# Fitting a helical minibinder to a nuclear transport factor 2 family protein

A site built mostly from β-strands, with greasy and aromatic side chains lying among polar and charged ones, poses a problem of fit. A binder has to cover the nonpolar patches without stranding the polar groups beside them. Here the target was a nuclear transport factor 2 family protein from a Flavobacteriales bacterium, and the binder was an 82-residue minibinder. All structures and binding changes were computed by prediction, not measured in the lab.

Target sequence: MRAPHYLLLAVIWGCEPPVDEPVTDEVEIAVKGVLDAQRYAWNSGDINGFMASYAKDVCFISPSGTTCGREEVKENYRRKYPDKARMGRLEFDVSEVLALDAQHAWCTGTWTLHRTDDTLTGGFTLLWGMEQGKWSILRDHTY

Starting binder: MDRIEAALEFLAAKEKSASPDKRKALSIFRDLLLFYYFIQERLKGKSKKIKRRIERRFKKILREFAKKNGIDADEVLAALFN

Here is the predicted structure of the unmutated complex.
Amino acid sequence: MRAPHYLLLAVIWGCEPPVDEPVTDEVEIAVKGVLDAQRYAWNSGDINGFMASYAKDVCFISPSGTTCGREEVKENYRRKYPDKARMGRLEFDVSEVLALDAQHAWCTGTWTLHRTDDTLTGGFTLLWGMEQGKWSILRDHTY
Amino acid sequence: MDRIEAALEFLAAKEKSASPDKRKALSIFRDLLLFYYFIQERLKGKSKKIKRRIERRFKKILREFAKKNGIDADEVLAALFN
Repeated sequence: MRAPHYLLLAVIWGCEPPVDEPVTDEVEIAVKGVLDAQRYAWNSGDINGFMASYAKDVCFISPSGTTCGREEVKENYRRKYPDKARMGRLEFDVSEVLALDAQHAWCTGTWTLHRTDDTLTGGFTLLWGMEQGKWSILRDHTY
Repeated sequence: MDRIEAALEFLAAKEKSASPDKRKALSIFRDLLLFYYFIQERLKGKSKKIKRRIERRFKKILREFAKKNGIDADEVLAALFN
């Protein structure tokens, strides 16, 4: 009738994380890992590697309009950034990654592009989908 | 569901009478509304705190886009979020 009762209550209240946090942490690690690989590919001049993070049927929404399809988005990137000088050096600052359900995540942040003659910056909001253990971008709003 | 349909109908009416430049901006705004709709559908079962945080972020994004493009978003956003 003594110590075991209090110890059980203290352990329950003080030490247990929420049940959903391990899933959220895993999603955050995975999404940030894909973004880092995407950044690395861009900074290596590798547009094909950069595009690997996008779903085949992605829709990319920007101030210039909406483009759907990974190949169509790639064509736009090649036209706008034809060489490494125009591609510059890309950095991401991820503000939030949130698991929405078992197969979807929300990600927001800012991007910065450093080039010899200028530095560009903006924001992004991404919808991620998971399929067969792989996270890819389903919707991209870059502004 | 009723809210997204009402917002899209209102927006379609504005597109119908808009200049080419305004129509392009309204089309992008529609795509952003649909983007939010896809996320909102996946917030079912999340806490009110999480829902409010994402909703506030989207309202800000949509209002900033509308302001830059001369779109009166107040009625559309009220229909969608209230």

The binder met the target mainly through its second and third helices. Each trial altered the best design so far and was compared with it.

## Trial 1: F35M

Binder Phe35, in helix 2, lay against target Ile61, Thr125, Leu127, Arg139 and His141. With methionine there, the design came out far behind in the prediction and was dropped. No reliable pose emerged, suggesting that this version of the interface depended on the rigid ring.

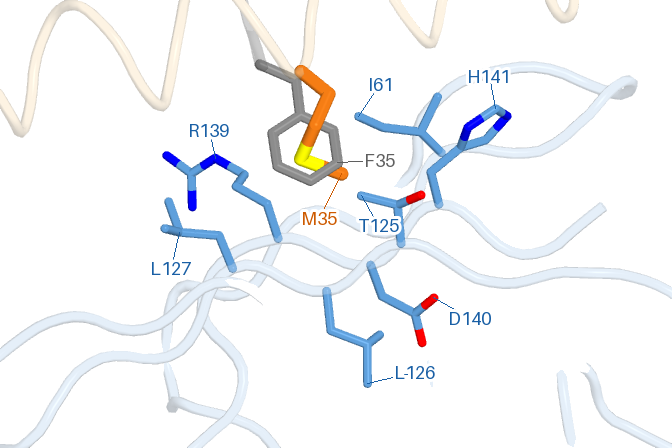
F35M near target Ile61, Thr125, Leu127, Arg139 and His141, with the old side chain gray, the new one orange and target residues blue. Throughout, dashed lines are the polar contacts of just the one model drawn; the text counts only contacts that most of the models share.

## Trial 2: D31A and R42Q

In helix 2, Asp31 touched target Ile61 and hydrogen-bonded to Thr66, while Arg42 touched target Leu100 and hydrogen-bonded to His104. Replacing both left the prediction about level, and neither change was kept. In a shifted pose, Ala31 met target Ser62 and Pro63, and Gln42 met Leu127. New packing may have offset the lost hydrogen bonds.

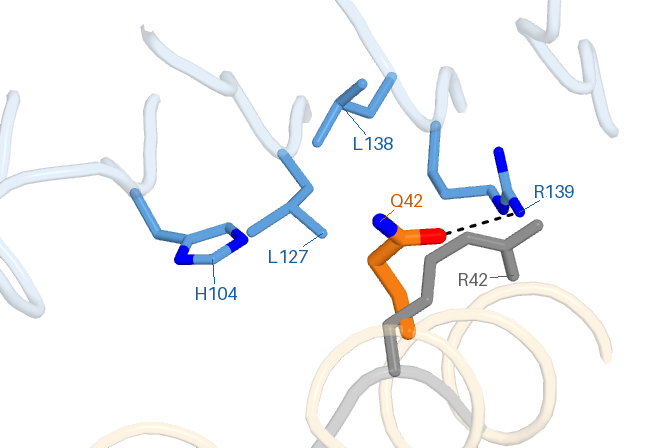
R42Q near target His104 and Leu127, with the old binder laid onto the new pose.

## Trial 3: I39L

Ile39, in helix 2, rested on target Leu100 and Trp106. The leucine variant fell far behind in the prediction, with no dependable pose, and was discarded. These two side chains differ only in where they branch, so shape probably mattered beyond hydrophobicity.

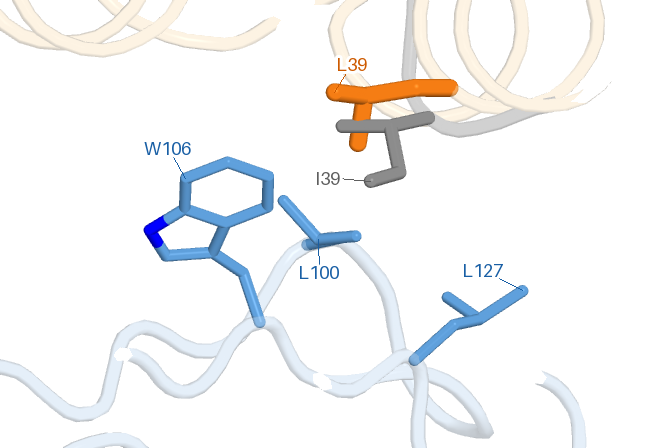
I39L near target Leu100, Trp106 and Leu127, with the variant laid onto the earlier pose.

## Trial 4: I54V

Ile54, in helix 3, contacted target Leu98 and Trp106. Valine came out ahead in the prediction, and I54V was carried forward. One carbon smaller, it touched only Trp106, so the contacts did not explain the gain.

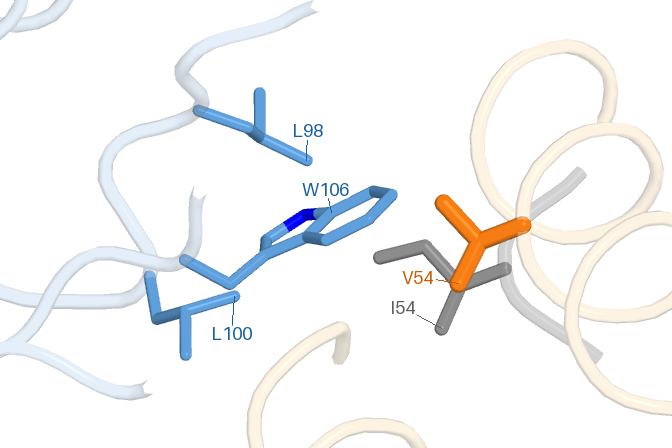
I54V near target Leu98, Leu100 and Trp106.

## Trial 5: I39W and S47W

Tryptophan replaced both Ile39, which sat on target Leu100 and Trp106, and Ser47, a loop residue with no steady target contact. The prediction put the pair far behind, and it was set aside. The model could not place the binder with confidence. A bulky indole at 39 may have crowded the interface, but the two effects could not be separated.

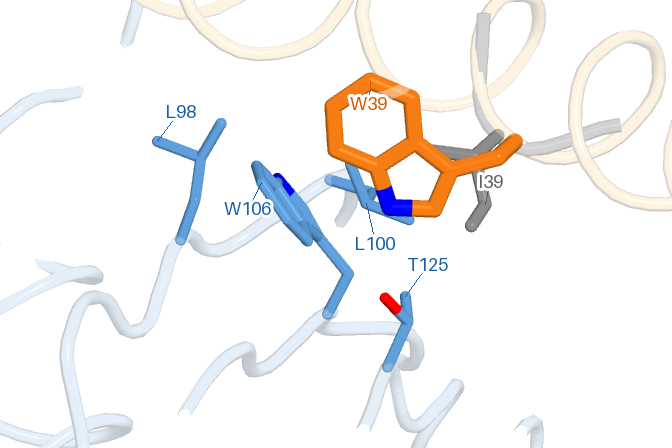
I39W near target Leu98, Leu100 and Trp106, with the variant laid onto the earlier pose.

## Trial 6: R53N

Arg53, in helix 3, formed a salt bridge with target Glu96. Asparagine left the design far behind in the prediction, so arginine stayed. No trustworthy pose was found. Short and neutral, asparagine cannot form that bridge, which probably helped fix the binder's position.

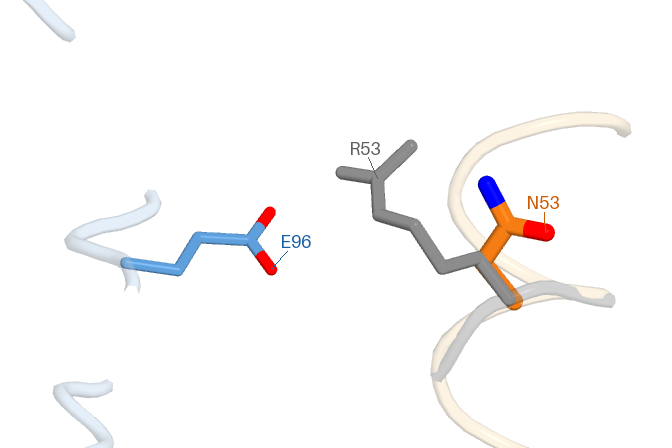
R53N near target Glu96, with the variant laid onto the earlier pose.

## Trial 7: I28Y and K46L

Ile28, in helix 2, lay on target Gly65, and the loop residue Lys46 hydrogen-bonded to the backbone of target Ala99. The double substitution drew roughly even in the prediction and was not adopted. Tyr28 met target Ser62 and Pro63 and hydrogen-bonded to His141, while Leu46 touched Leu100. The pose moved and binder Tyr36 lost its bond to target Thr125, so gains and losses may have cancelled.

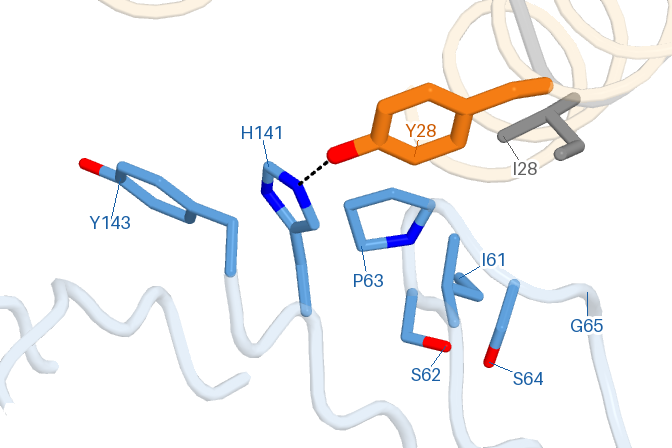
I28Y near target Ser62, Pro63, Gly65 and His141.

## Trial 8: Y36W

Tyr36, in helix 2, hydrogen-bonded to target Thr125 and His141. Tryptophan came out behind in the prediction and was rejected. It made no steady target contact, probably because the larger ring lacked the hydroxyl that had reached those polar partners.

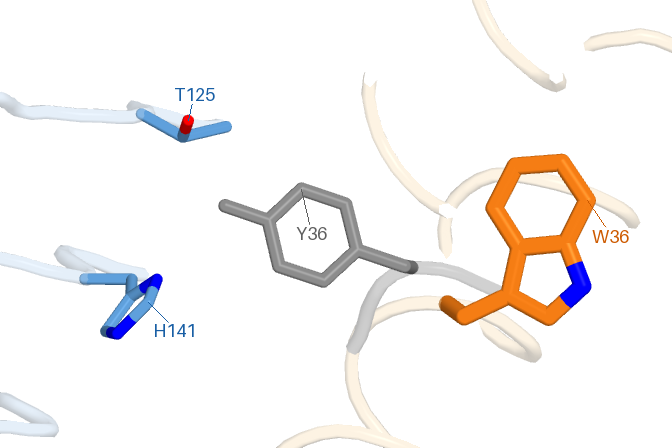
Y36W near target Thr125 and His141.

## Trial 9: V54M

Val54 leaned on target Trp106. Methionine made little difference to the prediction, and valine remained. The longer chain also touched only Trp106, suggesting that this position tolerated different hydrophobic shapes.

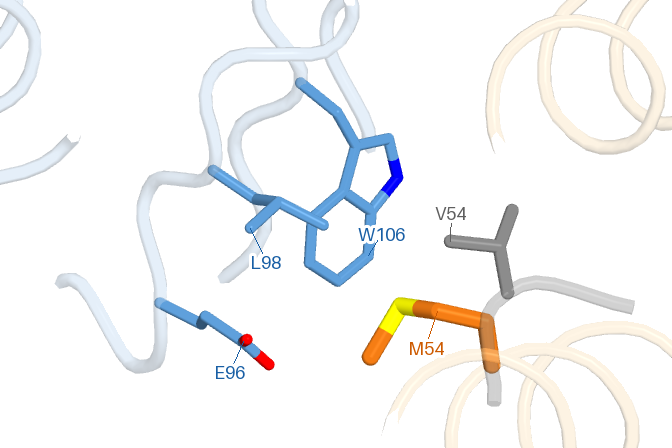
V54M near target Glu96, Leu98 and Trp106.

## Trial 10: I61S

The binder's own Ile61, in helix 3, sat against target Tyr143. In the prediction the serine variant trailed, and it was dropped. Ser61 merely grazed target His141. A small polar group was probably a poor substitute for isoleucine's nonpolar bulk.

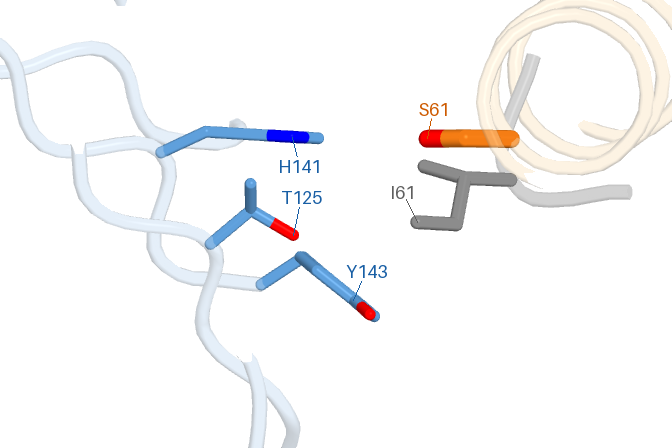
Binder I61S near target Thr125, His141 and Tyr143.

## Trial 11: R57M

Arg57, in helix 3, lay across target Trp106 and Thr108. Methionine came out behind in the prediction and was not kept. It held Trp106 but lost Thr108, and binder Lys24 lost a hydrogen bond to the backbone of target Ser64. Arginine's reach and charged tip may have better suited an aromatic patch bordered by polar residues.

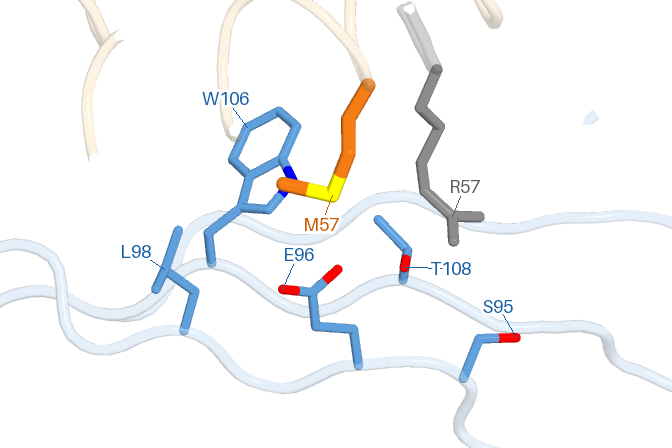
R57M near target Glu96, Trp106 and Thr108.

## Trial 12: E64M

Glu64, in helix 3, had no steady contact with the target. Methionine moved the design ahead in the prediction, and E64M joined I54V in the best design so far. Met64 settled against target Tyr143, where a flexible nonpolar chain probably covered the ring more readily than a carboxylate could.

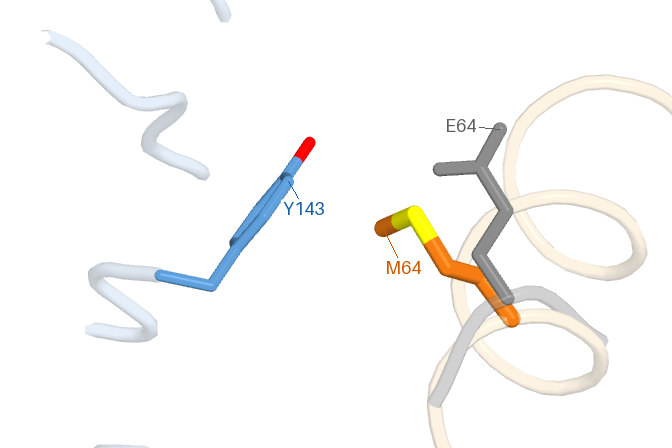
E64M near target Tyr143.

## Trial 13: F35M and A78R

Phe35 still touched target Ile61, Thr125, Leu127, Arg139 and His141, whereas Ala78, in helix 4, had no steady partner. Together the substitutions landed far behind in the prediction and were discarded. Arg78 found no partner either. In an altered pose, Met35 gained target Leu126 but lost Ile61 and His141, and binder Asp31 lost its bond to target Thr66. Given trial 1, F35M was the likelier cause.

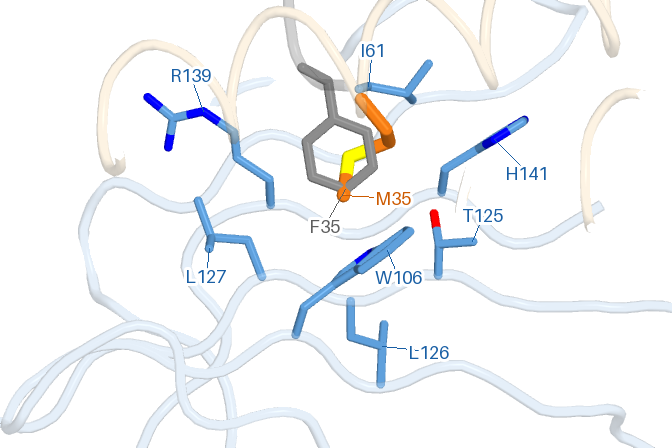
F35M near target Ile61, Thr125, Leu126, Leu127, Arg139 and His141.

## Trial 14: I50N

Ile50, in helix 3, only brushed target Leu98. The prediction placed asparagine behind, so isoleucine stayed. Asn50 pressed more fully on Leu98, but an amide gains little from a hydrocarbon neighbor. Binder Lys46 also lost its bond to target Ala99, and binder Phe58 left target Trp106, either of which may have contributed.

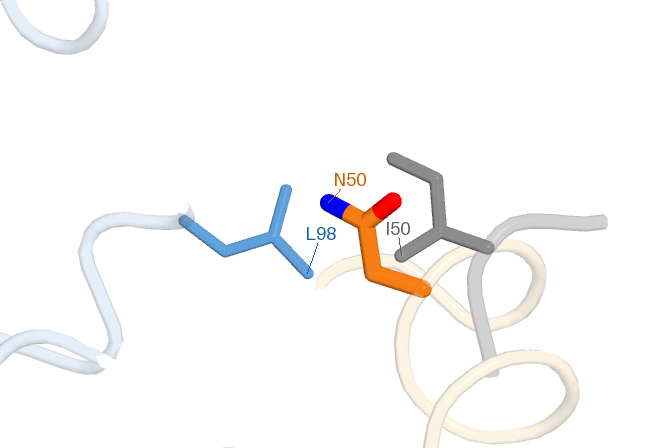
I50N near target Leu98.

## Trial 15: F35M

Phe35, with the same partners from target Ile61 to His141, was replaced on its own in the design carrying I54V and E64M. The variant came out far behind in the prediction and was dropped. Met35 traded target Leu127 for Leu126 and Asp140 as the pose shifted. Binder Ile28, Asp31 and Leu32 lost their respective contacts with target Gly65, Thr66 and Ile61, suggesting that the ring had been keeping helix 2 in register.

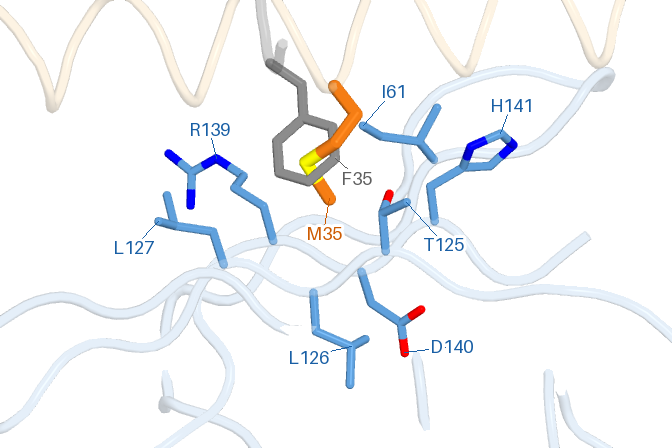
F35M near target Ile61, Leu126, Leu127, Arg139, Asp140 and His141.

## Trial 16: V54I

Val54, on target Trp106, was returned to isoleucine. The prediction was essentially unchanged, and valine was retained. Ile54 likewise touched just Trp106. Valine's earlier advantage may therefore have depended on its surroundings, or been less firm than it looked.

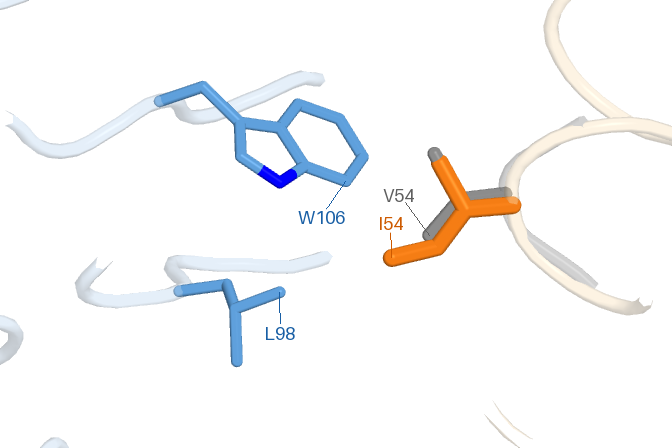
V54I near target Leu98 and Trp106.

## Trial 17: I61L

Binder Ile61, against target Tyr143, became leucine. This variant slipped behind in the prediction and was set aside. Leu61 still touched Tyr143, but binder Tyr36 lost its hydrogen bond to target Thr125. Taken with the serine result, this suggested that both bulk and branching mattered here.

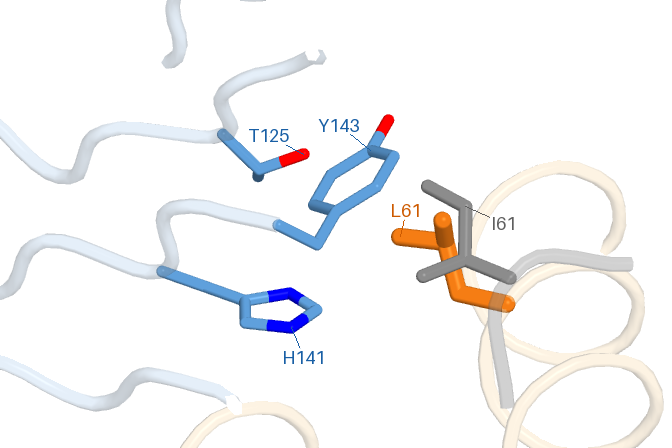
Binder I61L near target Thr125, His141 and Tyr143.

## Trial 18: L43A and F58I

Leu43, in helix 2, skimmed target Leu98 and Leu100, and Phe58, in helix 3, rested on target Trp106. The pair came out ahead in the prediction, and both were carried forward. Ala43 just reached Leu100, and Ile58 kept Trp106. Binder Tyr36 now also touched Trp106, while Phe35 left target Thr125 and binder Ile61 left target Tyr143. Smaller side chains may have let the helices resettle, though neither substitution could be credited alone.

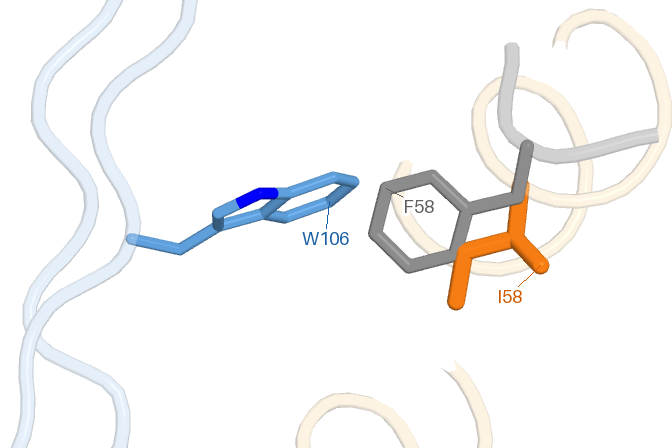
F58I near target Trp106.

## Trial 19: F35M

In the design that now included L43A and F58I, Phe35 touched target Ile61, Leu127, Arg139 and His141. Methionine came out ahead in the prediction and was kept. Met35 held all of those partners except Leu127, which binder Ile39 picked up. Binder Asp31 packed against target Thr66, and Lys24 bonded to the backbone of target Ser64. The repacking in trial 18 had probably made the ring dispensable, a reason to retest a substitution once the interface around it changes.

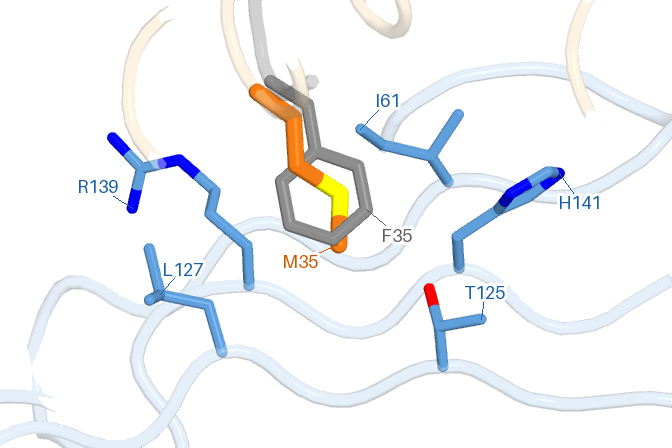
F35M near target Ile61, Thr125, Leu127, Arg139 and His141.

## What this target wants from a binder

The best design overall carried F35M, L43A, I54V, F58I and E64M. It came out far ahead of the start in the prediction, with a confidently modelled interface.

Final binder: MDRIEAALEFLAAKEKSASPDKRKALSIFRDLLLMYYFIQERAKGKSKKIKRRVERRIKKILRMFAKKNGIDADEVLAALFN

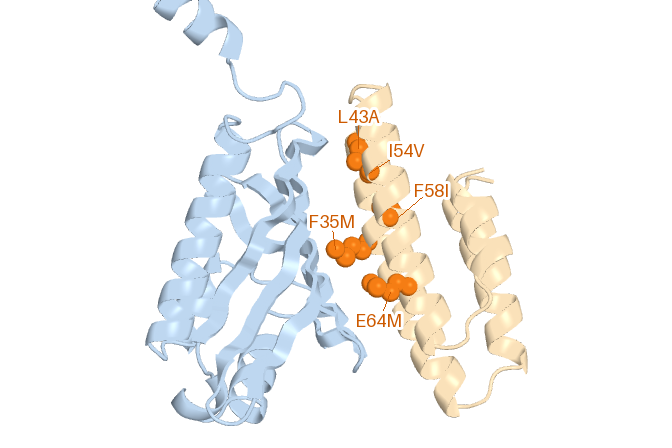
The final complex, with the target pale blue, the binder pale orange and side chains that differ from the start as orange spheres.

The predictions favored aliphatic cover for target Trp106, supplied by binder Ile39, Val54, Ile58 and Ile61. Positions 39 and 61 preferred isoleucine even to leucine, whereas 54 accepted valine, isoleucine or methionine. Methionine at 64 extended the nonpolar contact to target Tyr143, and isoleucine suited position 50 beside target Leu98. Position 35, facing target Ile61, Arg139 and His141, favored phenylalanine until L43A and F58I were in place, and methionine afterward.

Around this core, the predictions favored polar groups that reached specific partners: binder Tyr36 for target Thr125 and His141, Arg53 for target Glu96, and Arg57 for target Glu96 and Thr108. They argued against removing those groups, putting small polar residues at 50 or 61, or using tryptophan at 36 and possibly at 39.